# Mutating a minibinder against a Leptospira receiver protein

The target is a two-component response regulator receiver protein from Leptospira.

Target sequence: MNLKDEPNAILCVDDEPIILISLVQELKNKLGREFIFETAQDATEALEVIDDLVSKGTKVVLIVSDWLMPITNGDEFLIQVHKKYPEIPSILVTGHIEEGIFKKVQQEAGTCMIIPKPWNSEELLKVVRKFCYDTK

Starting binder: SSEPARRVYAAVRAARRLRRAGADPREVGRAIDEADRMLDVQYRELRRVDPRLADLMRDHYGEQIERARRRLRAQ

Predicted structure:
């Protein structure tokens, strides 16, 4: 039981801060305030945030990452996360639907759902709720 | 525009990196205070052109800053 006083964390990763703020607000409106929402603008910071949360005993229940990012794309980032934290599920949000991306993610990133951009809010929320409430 | 949010993000990130590097708690505290001041400044600027986005920015980074303060006090 991640039985600290802090709520479980959801990490949102996108190189555009306005997109991050908007995504977090959408999730807060639908999920309520029982989660902390962390953000990062690149894969390096995202890993630092995850490492920090885990080191303090905060459970990271979901990562939502954009695909197209400077230096390290989201698929490669999520593969790195899976190697270090195989228990953390993820959502990859992409406007670029390529057969290679699907295959790579399915084979190497563990429990990862791929959602197209622009996303349907109900579809995104359904996947988010599945991971946030069904995982312990 | 996204520029006010980018400035606040940079300040919050700077404070986080200092804490992770093991910096003196007083130095970390000053960085958190600077992020809070940056948020206030950028909120006022953004509010003039996009009040709804300004409120979202303030709420989001305000929560991150307050969480950083609580973690610092718990050390």
């Amino acid at each position: 039981m991640n039985l600290k006083d802090e709520p479980n964390a959801i990490l949102c990763v996108d190189d555009e801060p306005i997109i991050l703020i908007s995504l977090v607000q959408e999730l807060k409106n639908k999920l309520g305030r029982e989660f902390i929402f962390e953000t990062a603008q690149d894969a390096t910071e995202a890993l630092e945030v995850i490492d920090d949360l885990v080191s303090k005993g905060t459970k990271v229940v979901l990562i939502v990452s954009d695909w197209l990012m400077p230096i390290t794309n989201g698929d490669e980032f999520l593969i790195q996360v899976h190697k270090k934290y195989p228990e953390i599920p993820s959502i990859l949000v992409t406007g670029h639907i390529e057969e290679g991306i699907f295959k790579k993610v399915q084979q190497e990133a563990g429990t990862c759902m791929i959602i197209p951009k622009p996303w349907n809010s109900e579809e995104l929320l359904k996947v988010v709720r599945k991971f946030c409430y069904d995982t312990k | 525009s996204s520029e006010p949010a980018r400035r606040v993000y940079a300040a919050v990130r700077a404070a986080r990196r200092l804490r992770r590097a093991g910096a003196d708690p007083r130095e970390v505290g000053r960085a958190i205070d600077e992020a809070d001041r940056m948020l206030d400044v950028q909120y006022r600027e953004l509010r003039r052109v996009d009040p709804r986005l300004a409120d979202l920015m303030r709420d989001h980074y305000g929560e991150q800053i307050e969480r950083a303060r609580r973690r610092l006090r718990a050390q």

All structures and outcomes here come from computational prediction, not measurement.

## R20K

Q: In binder helix 1, R20 forms a salt bridge with target D52 and a hydrogen bond to the backbone of target E48. Does R20K make the predicted association less stable?

A: Yes, it does. The variant cannot be placed reliably on the target, so its contacts offer no explanation.

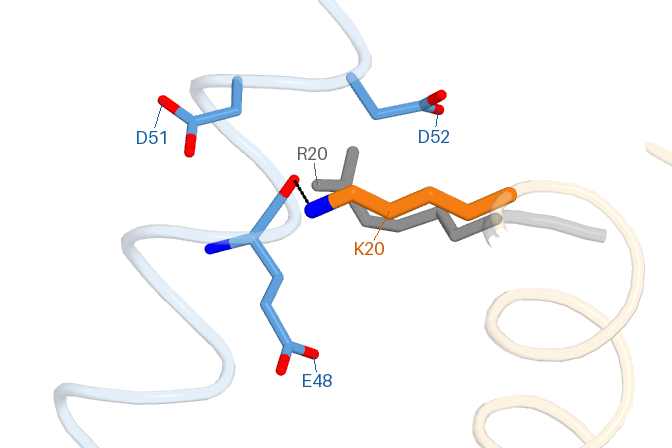
R20K near target E48, D51 and D52, with the old side chain gray, the new one orange and target residues blue. Dashes in these pictures mark polar contacts in a single prediction; the text follows the consensus of the predictions, so the two can differ.

## R20L/V49I

Q: Leucine replaces the same arginine, and isoleucine replaces binder V49, a helix 2 residue without lasting target contacts. Does R20L/V49I retain, exceed or fall short of the starting binder's predicted binding?

A: It far exceeds it and becomes the parent sequence. L20 rests against target D52, and binder R67 gains a hydrogen bond to the target's F37 backbone, although binder R6 and R16 each lose a salt bridge. The helices may settle more favorably, but neither mutation can be credited alone.

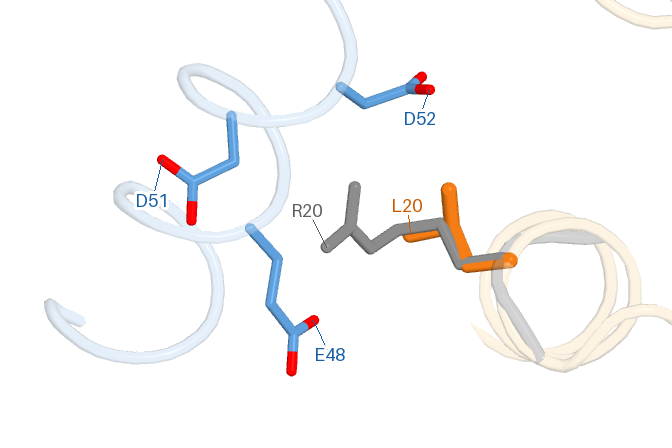
R20L beside target E48, D51 and D52.

## R67E

Q: Besides bonding to that backbone, R67 in binder helix 3 touches target I36 and pairs with target E38. Does R67E outperform the parent sequence in modelled binding?

A: No, it underperforms. E67 holds no stable contact, and binder R71 loses its salt bridge to target E6. This acidic patch probably repels glutamate.

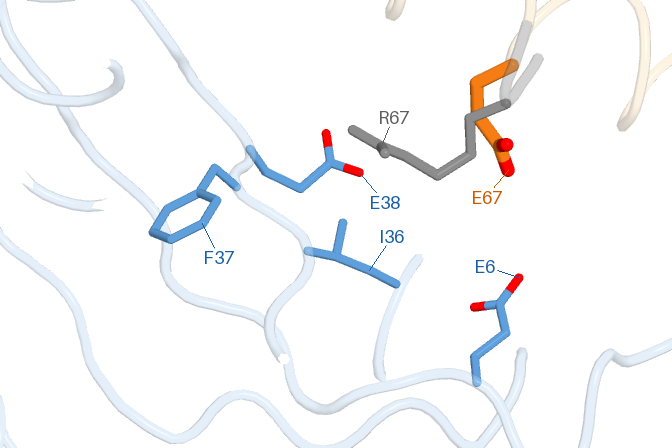
R67E with target E6, I36, F37 and E38.

## E63G

Q: Binder E63, in helix 3, makes a salt bridge with target K28. How does E63G look for binding?

A: Very poor; predicted binding deteriorates sharply. The bridge disappears, as does the bond from binder R67 to target F37. Glycine may also loosen the helix.

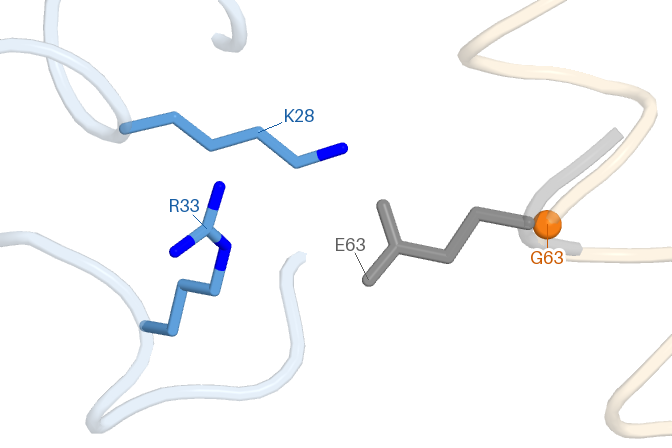
E63G near target K28 and R33.

## Y9R/R67E

Q: Y9 in binder helix 1 lies against target Q41 and E45, hydrogen bonding to both, while binder R67 contacts target I36, F37 and E38. What is the expected affinity change for Y9R/R67E?

A: A large decrease. R9 engages target T39, Q41 and E45, and E67 pairs with target R33, but the binder shifts, and its S2 and R6 lose contact with target I18 and P17. The new polar bonds apparently cannot compensate. R67E alone costs less, suggesting that Y9R adds to the damage.

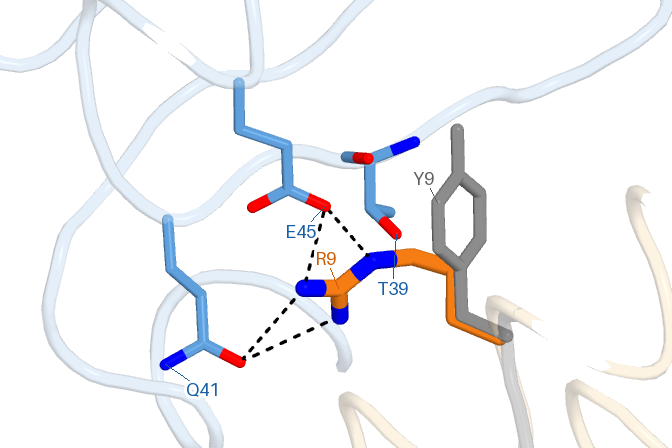
Y9R with target T39, Q41 and E45, the old binder overlaid on the new pose.

## L56E

Q: L56 in binder helix 3 leans on target Q25. With L56E, is the binder predicted to become less sticky?

A: No, about equally sticky, and the parent sequence stays. E56 still meets Q25. Binder D59 gains a salt bridge to target K28 while binder H60 leaves target I21, changes that may cancel.

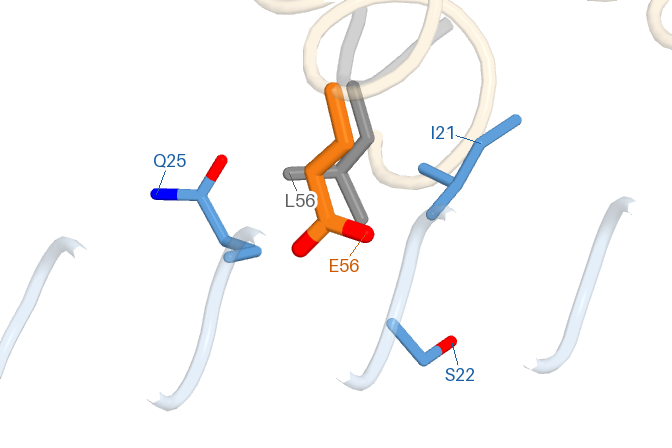
L56E beside target I21, S22 and Q25.

## R13N

Q: R13 in binder helix 1 pairs with target D42 and touches target E45. Does R13N make the modelled association less stable?

A: Yes, stability falls. N13 hydrogen bonds to E45, but the D42 bridge is gone, and binder R16 loses its hold on E45. A short, neutral side chain probably serves this acidic surface less well.

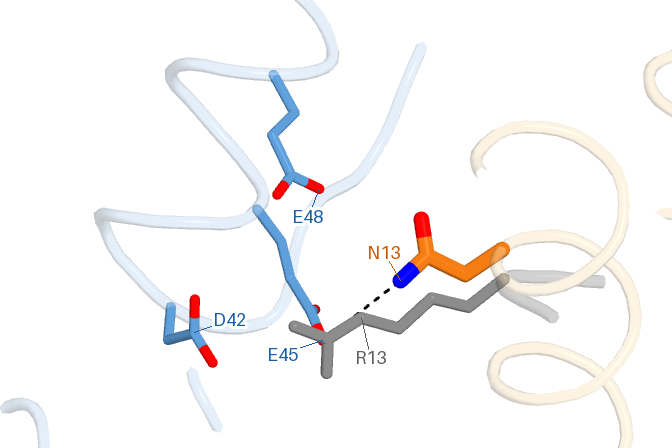
R13N with target D42, E45 and E48.

## R67K

Q: Lysine keeps the positive charge of binder R67, which contacts target I36, F37 and E38. Does R67K retain, exceed or fall short of the parent sequence's predicted binding?

A: It falls short. K67 keeps only the E38 salt bridge, and binder R71 loses target E6. In this setting, arginine's broader tip may reach several partners more easily.

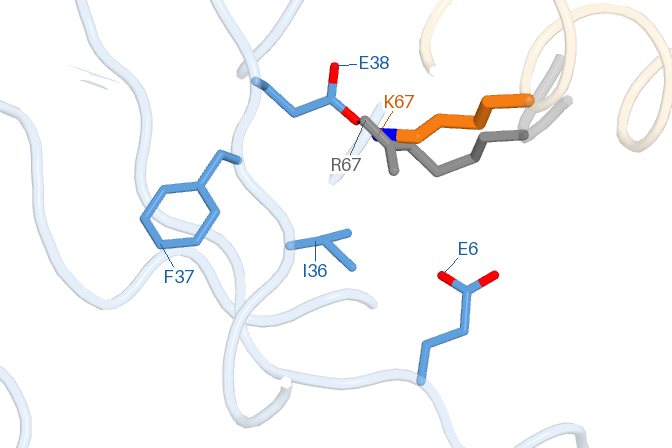
R67K among target E6, I36, F37 and E38.

## D59E

Q: D59 in binder helix 3 has no consistent partner on the target. Does D59E outperform the parent sequence in computed binding?

A: Yes, and it joins R20L/V49I in the parent sequence. E59 forms a salt bridge with target K28, and binder R6 regains its bridge to target E16. One extra methylene probably brings the same charge within easier reach of the lysine.

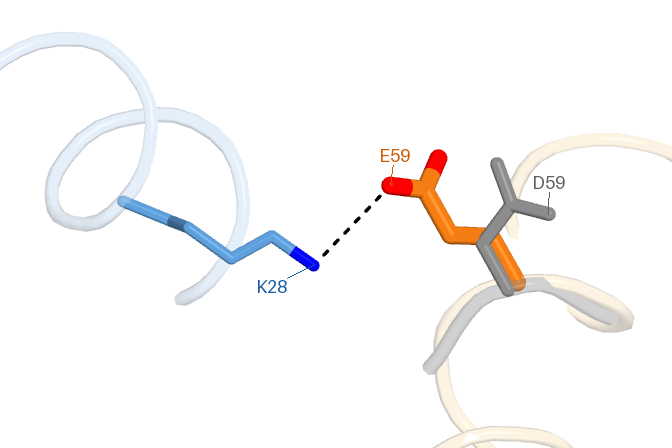
D59E beside target K28.

## R52E

Q: Binder R52, also in helix 3, makes no lasting target contact. How does R52E look for binding?

A: Very poor, with a large predicted loss. E52 finds no partner either, yet binder H60, Q64 and R67 lose contacts with target I21, T39 and F37, respectively. Local contacts do not explain this; the charge reversal might disturb the helix or weaken attraction to the acidic target.

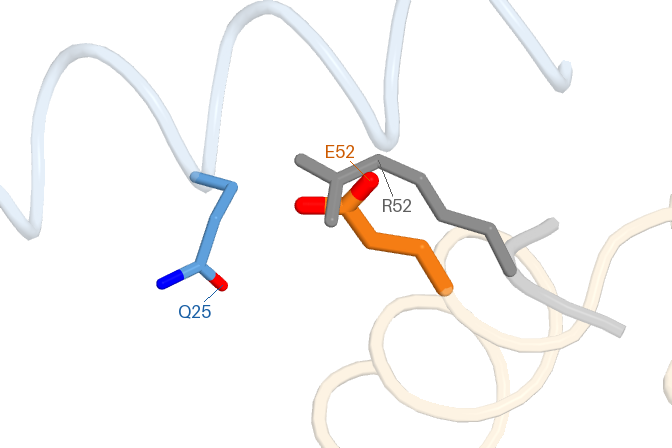
R52E with target Q25.

## S2L/L56T

Q: S2 in the binder's opening loop touches target I18, and binder L56 touches target Q25. What is the expected affinity change for S2L/L56T?

A: A steep decrease. Both contacts survive and T56 adds target I21, but binder A5, R67 and R71 lose their links to target P17, F37 and E6, respectively. Branched threonine may suit the helix poorly, though either mutation could be responsible.

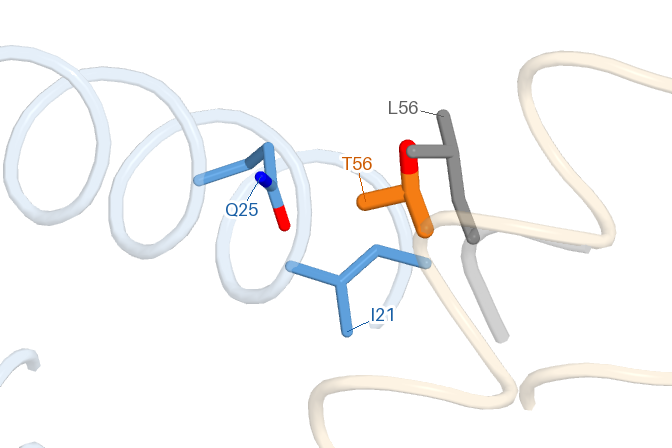
L56T near target I21 and Q25.

## Y61F

Q: Y61 in binder helix 3 only grazes target P17, I21 and Q41. With Y61F, is the binder predicted to become less sticky?

A: No, stickier, and Y61F enters the parent sequence. F61 settles against target I21, and binder Y9 gains hydrogen bonds to the target backbone at T39 and A40. Binder R13 trades target D42 for Q41. Removing the hydroxyl probably lets the ring fit this nonpolar spot better.

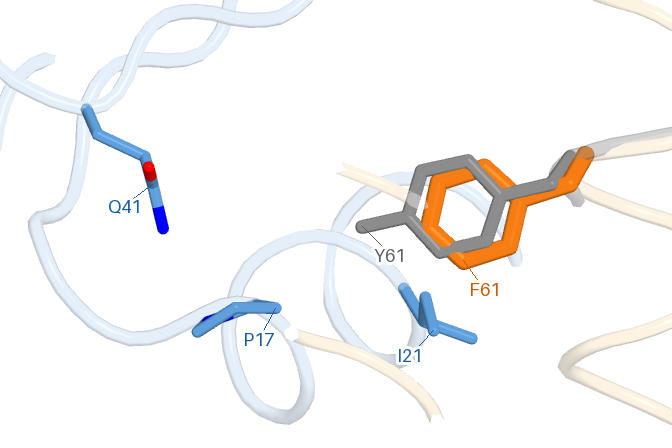
Y61F with target P17, I21 and Q41.

## A5I/R71W

Q: A5 in binder helix 1 brushes target P17, I18 and I21, while R71 in binder helix 3 pairs with target E6 and E38. Does A5I/R71W make the predicted association less stable?

A: Yes, much less. I5 presses against all three nonpolar neighbors, and W71 meets target M1 and K56. However, both salt bridges vanish, along with hydrogen bonds from binder Q64 and R67. These losses may outweigh the added packing, but the two mutations' effects cannot be separated.

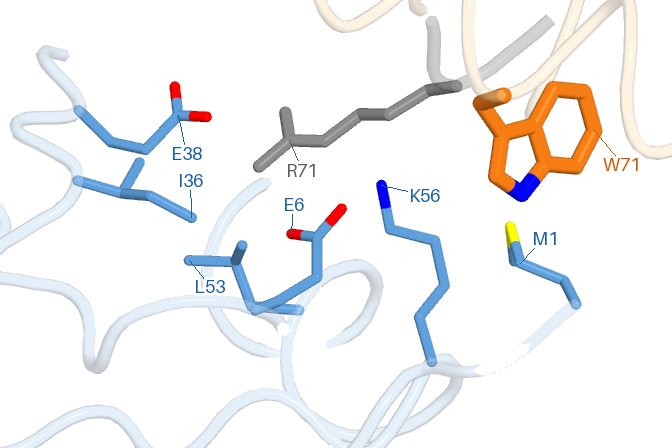
R71W with target residues including M1, E6, E38 and K56.

## L56K/R67L

Q: Binder L56 rests on target Q25, and binder R67 spans target I36, F37 and E38. Does L56K/R67L retain, exceed or fall short of the parent sequence's modelled binding?

A: It roughly retains it, and is not carried forward. Both new side chains merely skim the target, while binder Q64 switches from target T39 to the F37 backbone. That switch, or the preserved net charge, may offset the missing arginine.

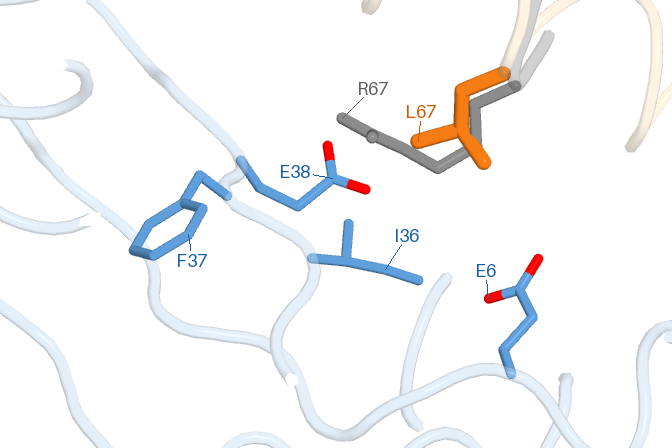
R67L near target E6, I36, F37 and E38.

## R67K with D59E/Y61F in place

Q: Binder R67 still contacts target I36, F37 and E38, but the parent sequence has changed since lysine was last tried. Does R67K outperform it in predicted binding?

A: No, they perform alike, and R67 stays. K67 now keeps both the F37 hydrogen bond and the E38 salt bridge, although binder Q64 loses target T39. Keeping that backbone bond may explain why lysine is tolerated this time.

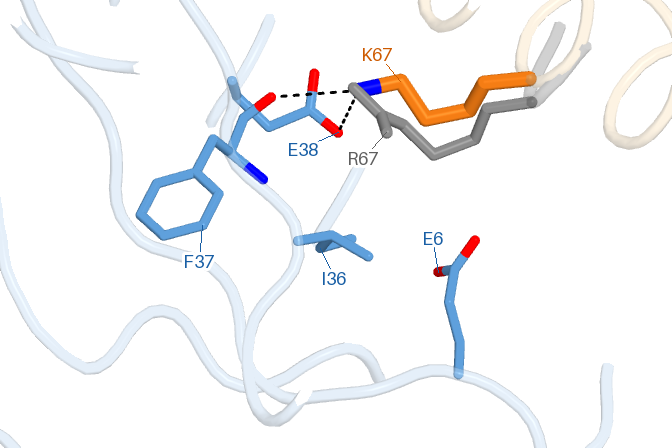
R67K beside target E6, I36, F37 and E38.

## R6L/R71A

Q: R6 in binder helix 1 pairs with target E16 and touches target P17, while binder R71 bridges target E6 and E38. How does R6L/R71A look for binding?

A: Very poor; predicted binding drops greatly. L6 keeps the P17 contact and A71 scarcely reaches target M1. The lost salt bridges are the likely cause, though neither position is tested alone.

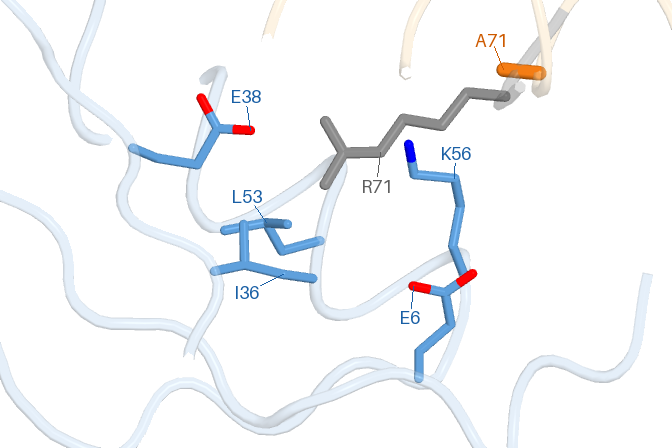
R71A with target residues including E6, I36 and E38.

## What the target wants from a binder

The best design is R20L/V49I/D59E/Y61F, which has a confidently modelled interface and is predicted to bind far better than the start.

Final binder: SSEPARRVYAAVRAARRLRLAGADPREVGRAIDEADRMLDVQYRELRRIDPRLADLMREHFGEQIERARRRLRAQ

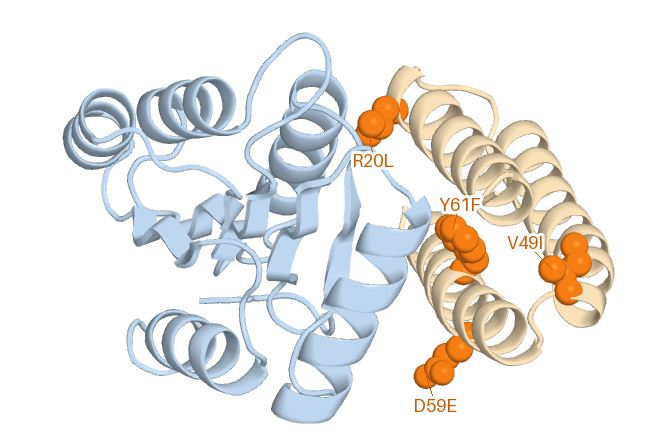
The whole final complex, with the target pale blue, the binder pale orange and the mutated side chains as orange spheres.

The predictions favor matched charges along binder helices 1 and 3. Binder R6, R13, R16, R17, R19 and R71 face the target's acidic residues, while binder E59 and E63 meet target K28, with E63 also reaching target R33. They also favor phenylalanine at binder position 61 against target I21, tyrosine at 9 along the target backbone, and leucine at 20, at least together with isoleucine at 49.

Binder position 56 tolerates glutamate, and position 67 accepts lysine or leucine in some settings. The predictions disfavor acids at binder positions 52 and 67, glycine at 63, asparagine at 13 and lysine at 20, as well as the paired mutations that trade the salt bridges of binder R71 for a nonpolar side chain.